# Side-chain preferences of a minibinder for a helix-hairpin-helix domain

A surface that mixes opposite charges, small nonpolar side chains and exposed backbone poses a chemical problem: burying it strips water from polar groups, which then need new partners. A helix-hairpin-helix domain-containing protein from Actinomycetota presents such a surface to the 90-residue helical minibinder examined here. All structures and binding outcomes below come from computation, and none has been measured.

Target sequence: MAKQSPAKIKKLRGEAMRAAAARKTERAKSASTINEVDLDAYSDVDGVWRELGLAAPVRRALIDDGYYKLSDLRKVSLDAIKELHGMGPNAIRILTSAMKKADLSFRK

Starting binder sequence: SEEIKKEFVEVLKLFKELILAEIDSEELKNILEEIIKLAKKGKDFDEIYKKLVKVEPYIEKMKDKEARKIADALYNDIFYLFNMFYEANN

Co-folded model of the target and the binder:
């Protein structure tokens, strides 16, 4: 699946801005279409990733793929991790440093 | 590059206005202002990342659940733009 284009980002940002303005006006009404993620579900299981300082999008991508702790990453290659949504250079650096400190290796 | 930086700064400013309308916190305001300052300079990307993560508890504490969902959606957009901005400058 290809990463989102700059034009798609501009569209999503505009939609979020208009939705935010509408939400401020329509606060009394229920409107769940902009965010379908149960924000509280991840907080129960993402503590290892939080402690490492990983941002929420990265923590969610790891949890969605079934990785809850550093030792779980032995099951997956670094190249596969790099393909996860939200996985940018900062997140990769944090994960590789933490794996090295723990004397763990990604799958080959 | 310069266009990606402008987009990132624009989304950060929008986020700042939206979340500070819901949360009266001088600490949060200062964090967001420093992020925007660093973004305009186009450097210290590791520091920007760390400061963005510090914003998350404020989003989590928002009492209006619909406003919280909007803030979270915009926060995810910020990180997508941050990664593009980082790659364009490194």
């Amino acid at each position: 699946m290809a990463k989102q284009s700059p034009a798609k980002i501009k569209k999503l940002r505009g939609e979020a801005m208009r939705a935010a303005a509408a939400r401020k006006t329509e606060r009394a009404k229920s409107a769940s279409t902009i965010n379908e993620v149960d924000l509280d579900a991840y907080s129960d299981v993402d503590g290892v990733w939080r402690e490492l300082g990983l941002a929420a999008p990265v923590r969610r991508a790891l949890i969605d793929d079934g990785y809850y702790k550093l030792s779980d990453l032995r099951k997956v290659s670094l190249d596969a991790i790099k393909e996860l949504h939200g996985m940018g250079p900062n997140a990769i650096r944090i994960l590789t440093s933490a794996m090295k400190k723990a004397d763990l290796s990604f799958r080959k | 590059s310069e266009e990606i930086k402008k987009e990132f700064v624009e989304v950060l400013k929008l986020f700042k206005e939206l979340i500070l309308a819901e949360i009266d916190s001088e600490e949060l305001k200062n964090i967001l202002e420093e992020i925007i300052k660093l973004a305009k300079k186009g450097k210290d990307f590791d520091e920007i990342y760390k400061k963005l993560v510090k914003v998350e508890p404020y989003i989590e504490k928002m009492k209006d659940k619909e406003a919280r969902k909007i803030a979270d959606a915009l926060y995810n957009d910020i990180f997508y733009l941050f990664n593009m901005f980082y790659e364009a400058n490194n």

The binder initially engages the target mainly through its helices 3 and 4. Each mutant is built from the running best and compared with it. Mutations always refer to the binder.

## The binder's C-terminal end and the target's glycine-rich loop

K61R with N90Q gives a predicted gain and becomes the running best. Position 61, in helix 3, has no stable contact as either residue. The binder's terminal Gln90 brushes target Pro89, which the asparagine did not, and binder Asn83 now rests against target Gly88. These small changes do not clearly explain the result.

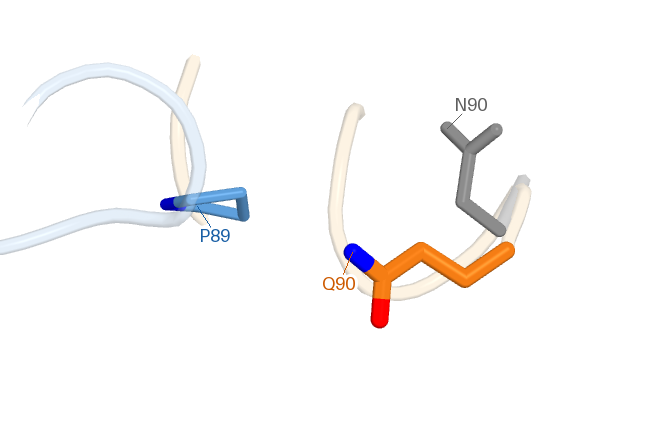
N90Q near target Pro89, with the old binder overlaid on the new pose, the old side chain gray, the new one orange and target residues blue. These views use one predicted model apiece and draw its polar contacts as dashes; the discussion ignores those that don't recur across predictions.

Adding E17R and F79Y brings another predicted gain, and both are kept. In helix 4, Phe79 lay against target Ala55 and Pro57. Tyr79 retains these contacts, reaches Val58 and Gly86, and hydrogen-bonds to the Gly86 backbone, while binder Tyr80 settles against target His85 and Gly86. Tyrosine plausibly suits a nonpolar patch bordered by exposed backbone. However, Arg17 in helix 1 also adds a salt bridge to target Glu15, so the credit cannot be assigned.

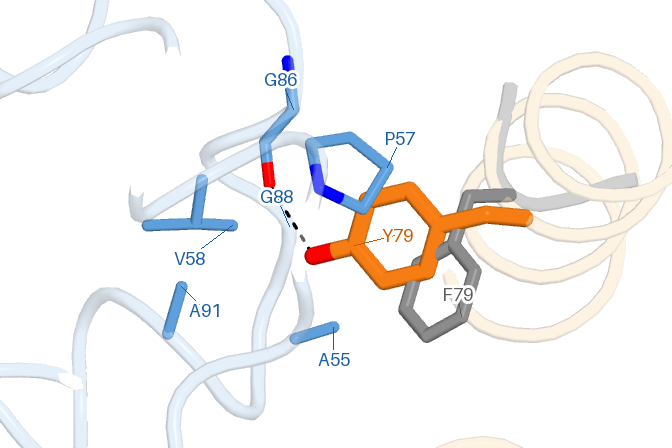
F79Y among target Ala55, Pro57, Val58 and Gly86.

The mutant combining A21V, D24N, L74A and Y86E yields a predicted gain and is carried forward. Binder Tyr86 touched target Pro89 and Asn90 and hydrogen-bonded to Arg93. Glu86 stays against Pro89, hydrogen-bonds to Asn90 and pairs its charge with Arg93, which may help. The binder also repositions and sheds contacts with the target's N-terminal region: Val21 loses Gln4, and Ala74 gives up Ala16 and only skims Arg13 and Met17. Binder loop position 24 has no lasting contact either way.

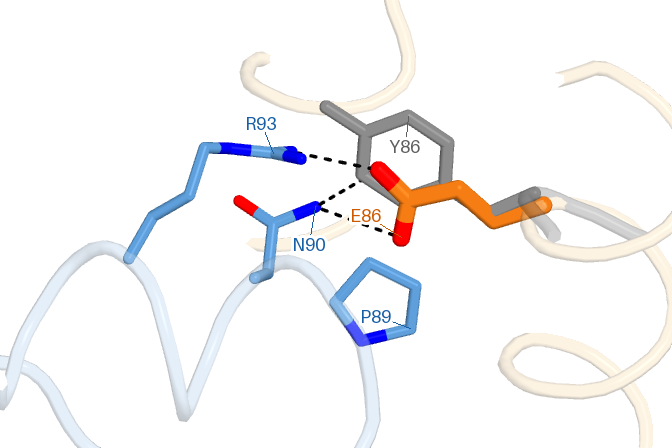
Y86E beside target Pro89, Asn90 and Arg93, with the old binder overlaid on the new pose.

## The central patch and its charged rim

A73K with Y79F produces a predicted loss. Binder Ala73 grazed target Arg13, whereas Lys73 finds no stable partner. Phe79 keeps the tyrosine's packing but cannot hydrogen-bond to the target Gly86 backbone, a likely cost that is not separated from the effect of Lys73.

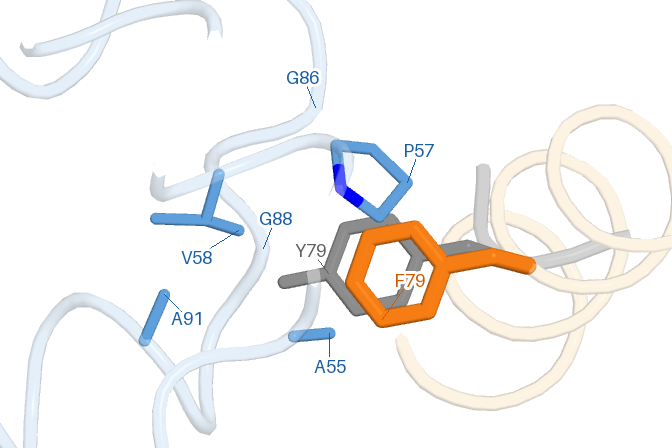
Y79F with target Ala55, Pro57, Val58 and Gly86.

A predicted loss also follows F15N, E60D, R68Y and I78Q. Binder Glu60 formed salt bridges with target Arg50 and Arg59, but the shorter Asp60 hardly reaches Arg50. Tyr68 replaces the arginine's salt bridge to target Asp40 with packing against Leu39. Asn15 loses a faint contact with target Met17, and position 78 remains unengaged. Weaker charge pairing is a reasonable explanation, although placing polar groups at two formerly hydrophobic positions could also disturb the binder's fold.

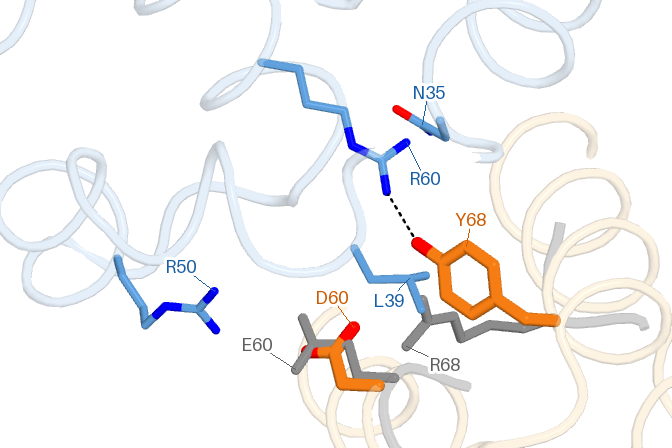
R68Y and E60D near target Leu39, Arg50 and Arg60, with the old binder overlaid on the new pose.

Pairing N76F with Y79F results in a predicted loss. Binder Asn76 only skimmed target Pro57 and Arg60, while Phe76 lies against both, as well as Arg27 and Ala56. Despite this added packing, the binder moves, position 79 again lacks its backbone hydrogen bond, and binder Glu86 loses its bond to target Asn90.

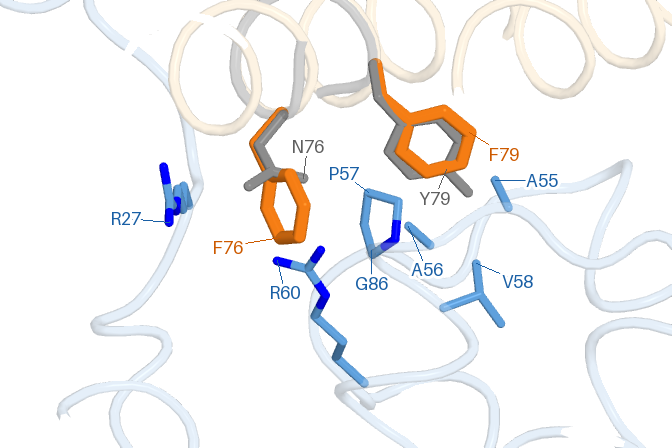
Y79F and N76F with target Ala55, Ala56, Pro57, Arg60 and Gly86, the old binder overlaid on the new pose.

For D72N with Y79F, the outcome is a predicted loss. Binder Asp72 paired with target Arg60; neutral Asn72 instead touches Glu36 and hydrogen-bonds to Asp38. The salt bridges from binder Glu60 to target Arg59 and binder Arg68 to target Asp40 disappear, as does the bond to target Gly86. Y79F is common to three losses, which points to the hydroxyl without isolating it.

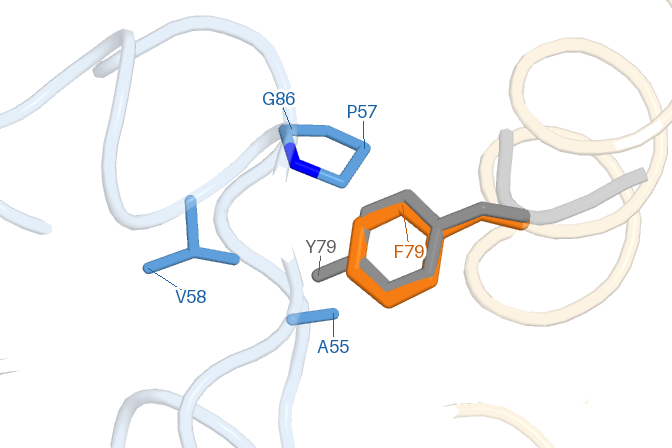
Y79F near target Ala55, Pro57, Val58 and Gly86, with the old binder overlaid on the new pose.

E7A with Y49F leads to a predicted loss. In helix 3, Phe49 preserves the tyrosine's packing against target Ala55, Asn90 and Ile94 but forfeits its hydrogen bond to the Ala55 backbone. Position 7 loses a contact with target Ala7. Covering a backbone polar group without bonding to it may be costly here too.

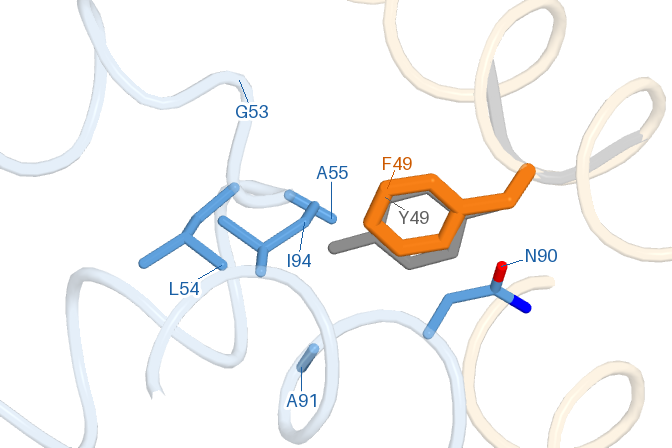
Y49F among target Ala55, Asn90 and Ile94, with the old binder overlaid on the new pose.

The F45S and Y79L mutant registers a predicted loss. Position 45 stays peripheral, with serine, like phenylalanine, only just reaching target Asn90. Leu79 holds target Ala55 and Pro57 but no longer reaches Val58 or Gly86, and binder Tyr80 withdraws from Pro57 and Gly86. New salt bridges elsewhere apparently do not compensate.

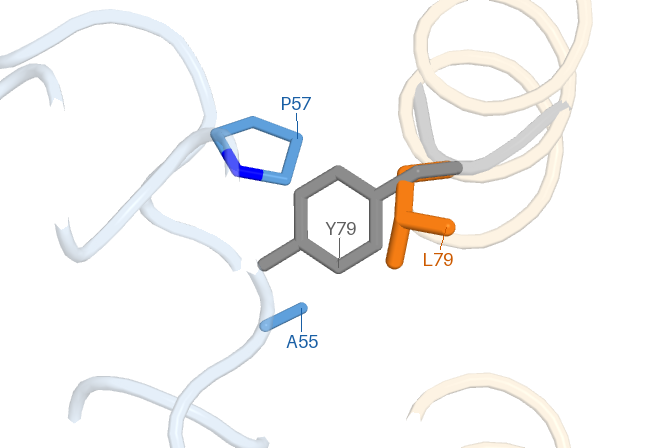
Y79L against target Ala55 and Pro57, with the old binder overlaid on the new pose.

## The target's acidic loop

D72N, A73K and N76F together deliver a predicted gain, and this mutant becomes the running best. Helix 4 now lies along the target loop from Asn35 to Leu39. Asn72 trades the salt bridge with target Arg60 for packing against Val37 and Leu39, and Lys73 extends along Asn35, Glu36 and Val37. Phe76, replacing a marginally engaged asparagine, links target Val37 and Leu39 to Ala56, Pro57 and Arg60. Binder Lys65 and Lys69 also engage target Asp40 and Asp38, respectively, although binder Glu66 comes near the like-charged target Glu36.

Each of these mutations previously appeared in a predicted loss alongside Y79F. The difference may reflect retention of Tyr79, cooperation among the three, or both.

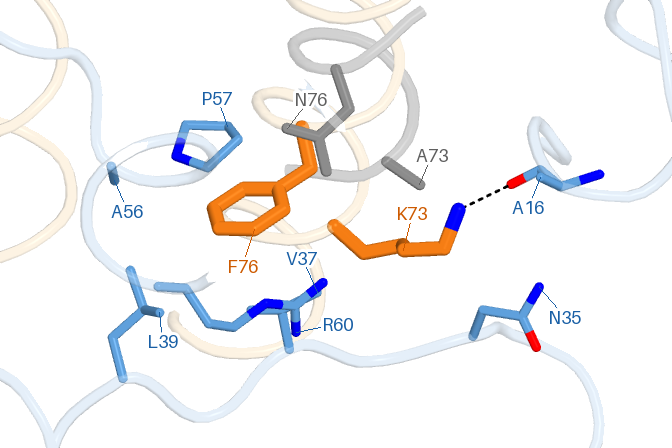
N76F and A73K with target Asn35, Val37, Leu39, Ala56, Pro57 and Arg60.

With V21A, K69R and K73A, the model returns a predicted loss. Binder Lys69 ran along target Glu36, Val37 and Asp38, forming a backbone-to-backbone hydrogen bond with Val37 and a salt bridge with Asp38. Arg69 carries the same charge but holds no stable contact, and Ala73 merely brushes target Glu36. Ala21 recovers target Gln4 as helix 1 regains contacts, which seem a poor exchange for the acidic loop.

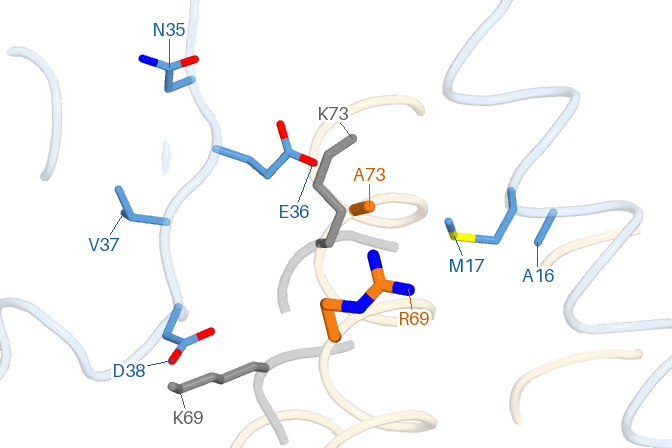
K73A and K69R beside target Asn35, Glu36, Val37 and Asp38.

## Helices 3 and 4 across the site

Combining E7S, Y49L, E56A and Y79T causes a large predicted loss. The mutant cannot be placed reliably on the target, so its contacts are unknown. Glu7 had no stable partner, but the other mutations remove both backbone-bonding tyrosines and Glu56, which hydrogen-bonded to the target Ala56 backbone and paired with Arg59. The smaller replacements probably leave too little to anchor the binder.

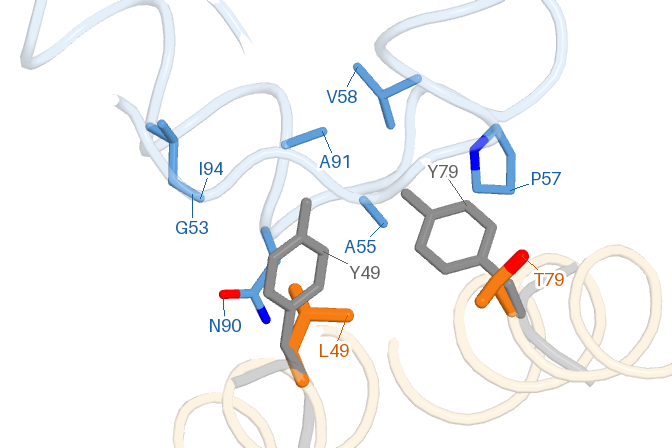
Y49L and Y79T overlaid on the earlier design's pose, near target Ala55, Pro57, Val58, Asn90 and Ile94.

E60R with D77S shows a predicted loss. Binder Glu60 paired with target Arg50, whereas Arg60 brings a like charge close to it and forms a salt bridge with target Asp40. Binder Lys65 and Arg68 both lose Asp40, suggesting that the new pair displaces existing ones. Position 77 has no persistent contact before or after.

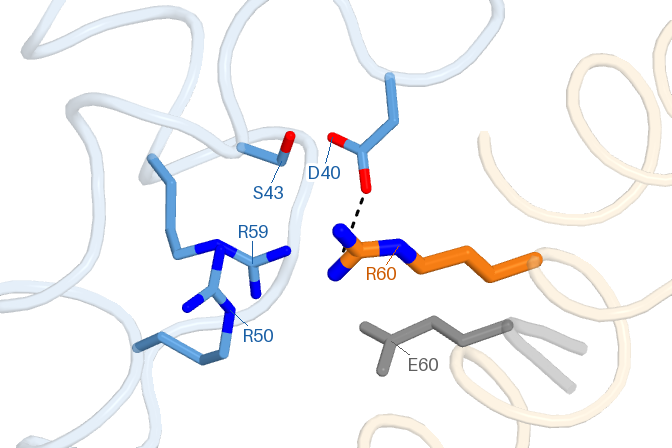
E60R with target Asp40, Arg50 and Arg59.

A large predicted loss accompanies L14F and Y49K. Neither residue at position 14 engages the target. Lys49 hydrogen-bonds to target Asn90 and the Gly53 backbone but abandons Ala55 and Ile94, and binder Tyr79 loses its bond to target Gly86. A flexible, charged side chain seems a poor substitute for the ring, though Phe14 could act through the fold.

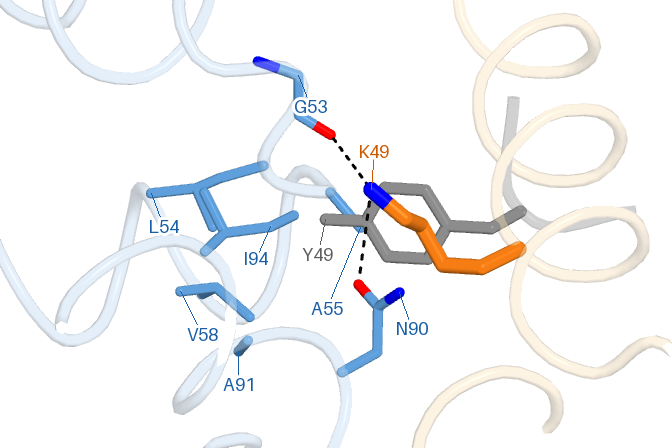
Y49K among target Gly53, Ala55, Asn90 and Ile94.

Y79V with F82H comes out as a predicted loss. Like leucine, Val79 touches target Ala55 and Pro57 but misses Val58 and Gly86. His82 grazes target Asn90 much as the phenylalanine did, making position 79 the likelier cause.

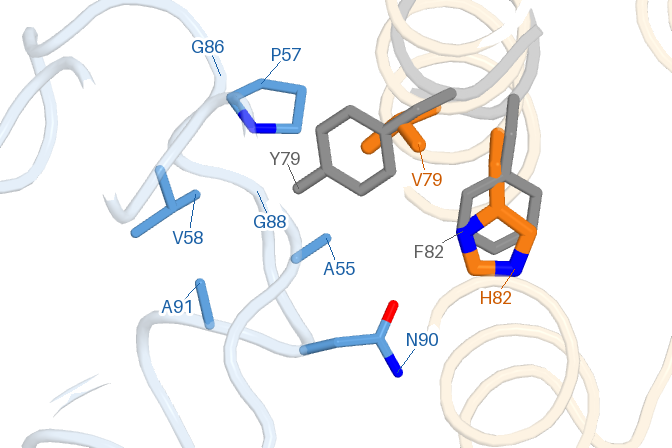
Y79V and F82H near target Ala55, Pro57, Val58, Gly86 and Asn90.

The mutant carrying F45Y, E60Y and F76L incurs a predicted loss. Leu76 keeps target Leu39 and Pro57 and adds Asn35, but releases Val37, Ala56 and Arg60. Tyr60 exchanges the salt bridge to target Arg50 for packing against Leu39 and Asp40, and the binder's salt bridges to Asp40 vanish. A new hydrogen bond from the Tyr45 backbone to target Asn90 appears insufficient to offset these changes.

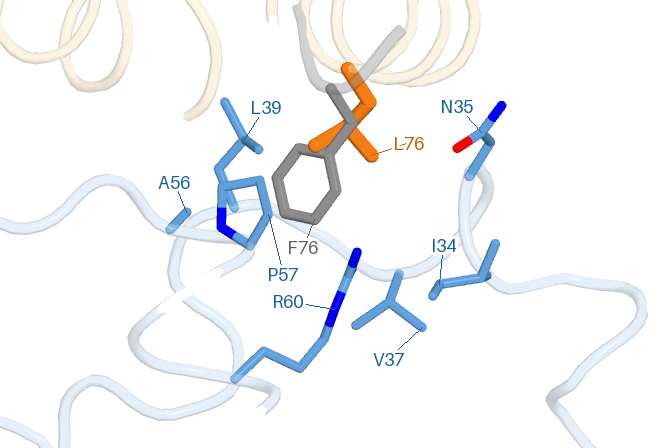
F76L with target Asn35, Val37, Leu39, Pro57 and Arg60.

F45Y with E86V leaves predicted binding essentially unchanged, and the running best stands. Tyr45 remains at the fringe of target Asn90. Val86 keeps target Pro89 but loses the glutamate's bonds to Asn90 and Arg93, while binder Phe82 closes against Asn90. Those polar contacts therefore look dispensable, which cautions against crediting the earlier gain to Glu86 alone.

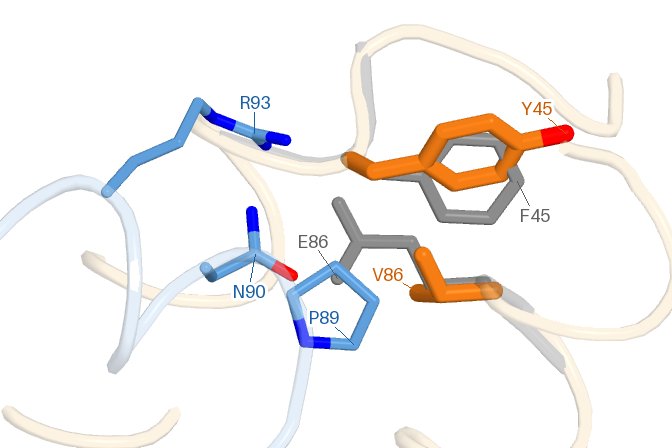
E86V and F45Y near target Pro89, Asn90 and Arg93.

## The resulting interface

The best design overall carries E17R, A21V, D24N, K61R, D72N, A73K, L74A, N76F, F79Y, Y86E and N90Q. It shows a large predicted gain over the starting binder, with a confidently modelled interface.

Final binder sequence: SEEIKKEFVEVLKLFKRLILVEINSEELKNILEEIIKLAKKGKDFDEIYKKLVKVEPYIERMKDKEARKIANKAYFDIYYLFNMFEEANQ

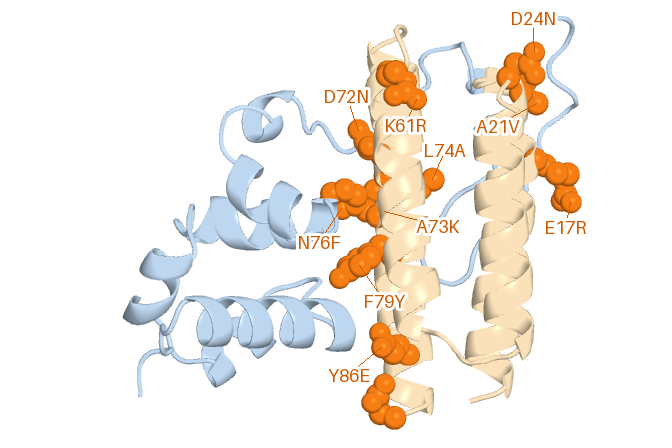
The final complex, with the target pale blue, the binder pale orange and side chains that differ from the start as orange spheres.

Because mutations were always combined, individual preferences remain inferences. The predictions most consistently favor tyrosines at binder positions 49 and 79, each covering nonpolar surface around target Ala55 while hydrogen-bonding to backbone, at Ala55 and Gly86 respectively. They also favor Phe76 spanning target Leu39 and Pro57, accompanied by Asn72 and lysines at 69 and 73 along the acidic loop.

Around this core, the favored arrangement places binder Glu56 and Glu60 opposite target Arg59 and Arg50, and binder Lys65 and Arg68 opposite target Asp40. Binder positions 45 and 86 appear more tolerant. The changes to avoid, according to the predictions, are removing either tyrosine's hydroxyl, substituting aliphatic or charged side chains for the central rings, withdrawing the lysines from the acidic loop, and shortening, neutralizing or reversing the acidic side chain at binder position 60.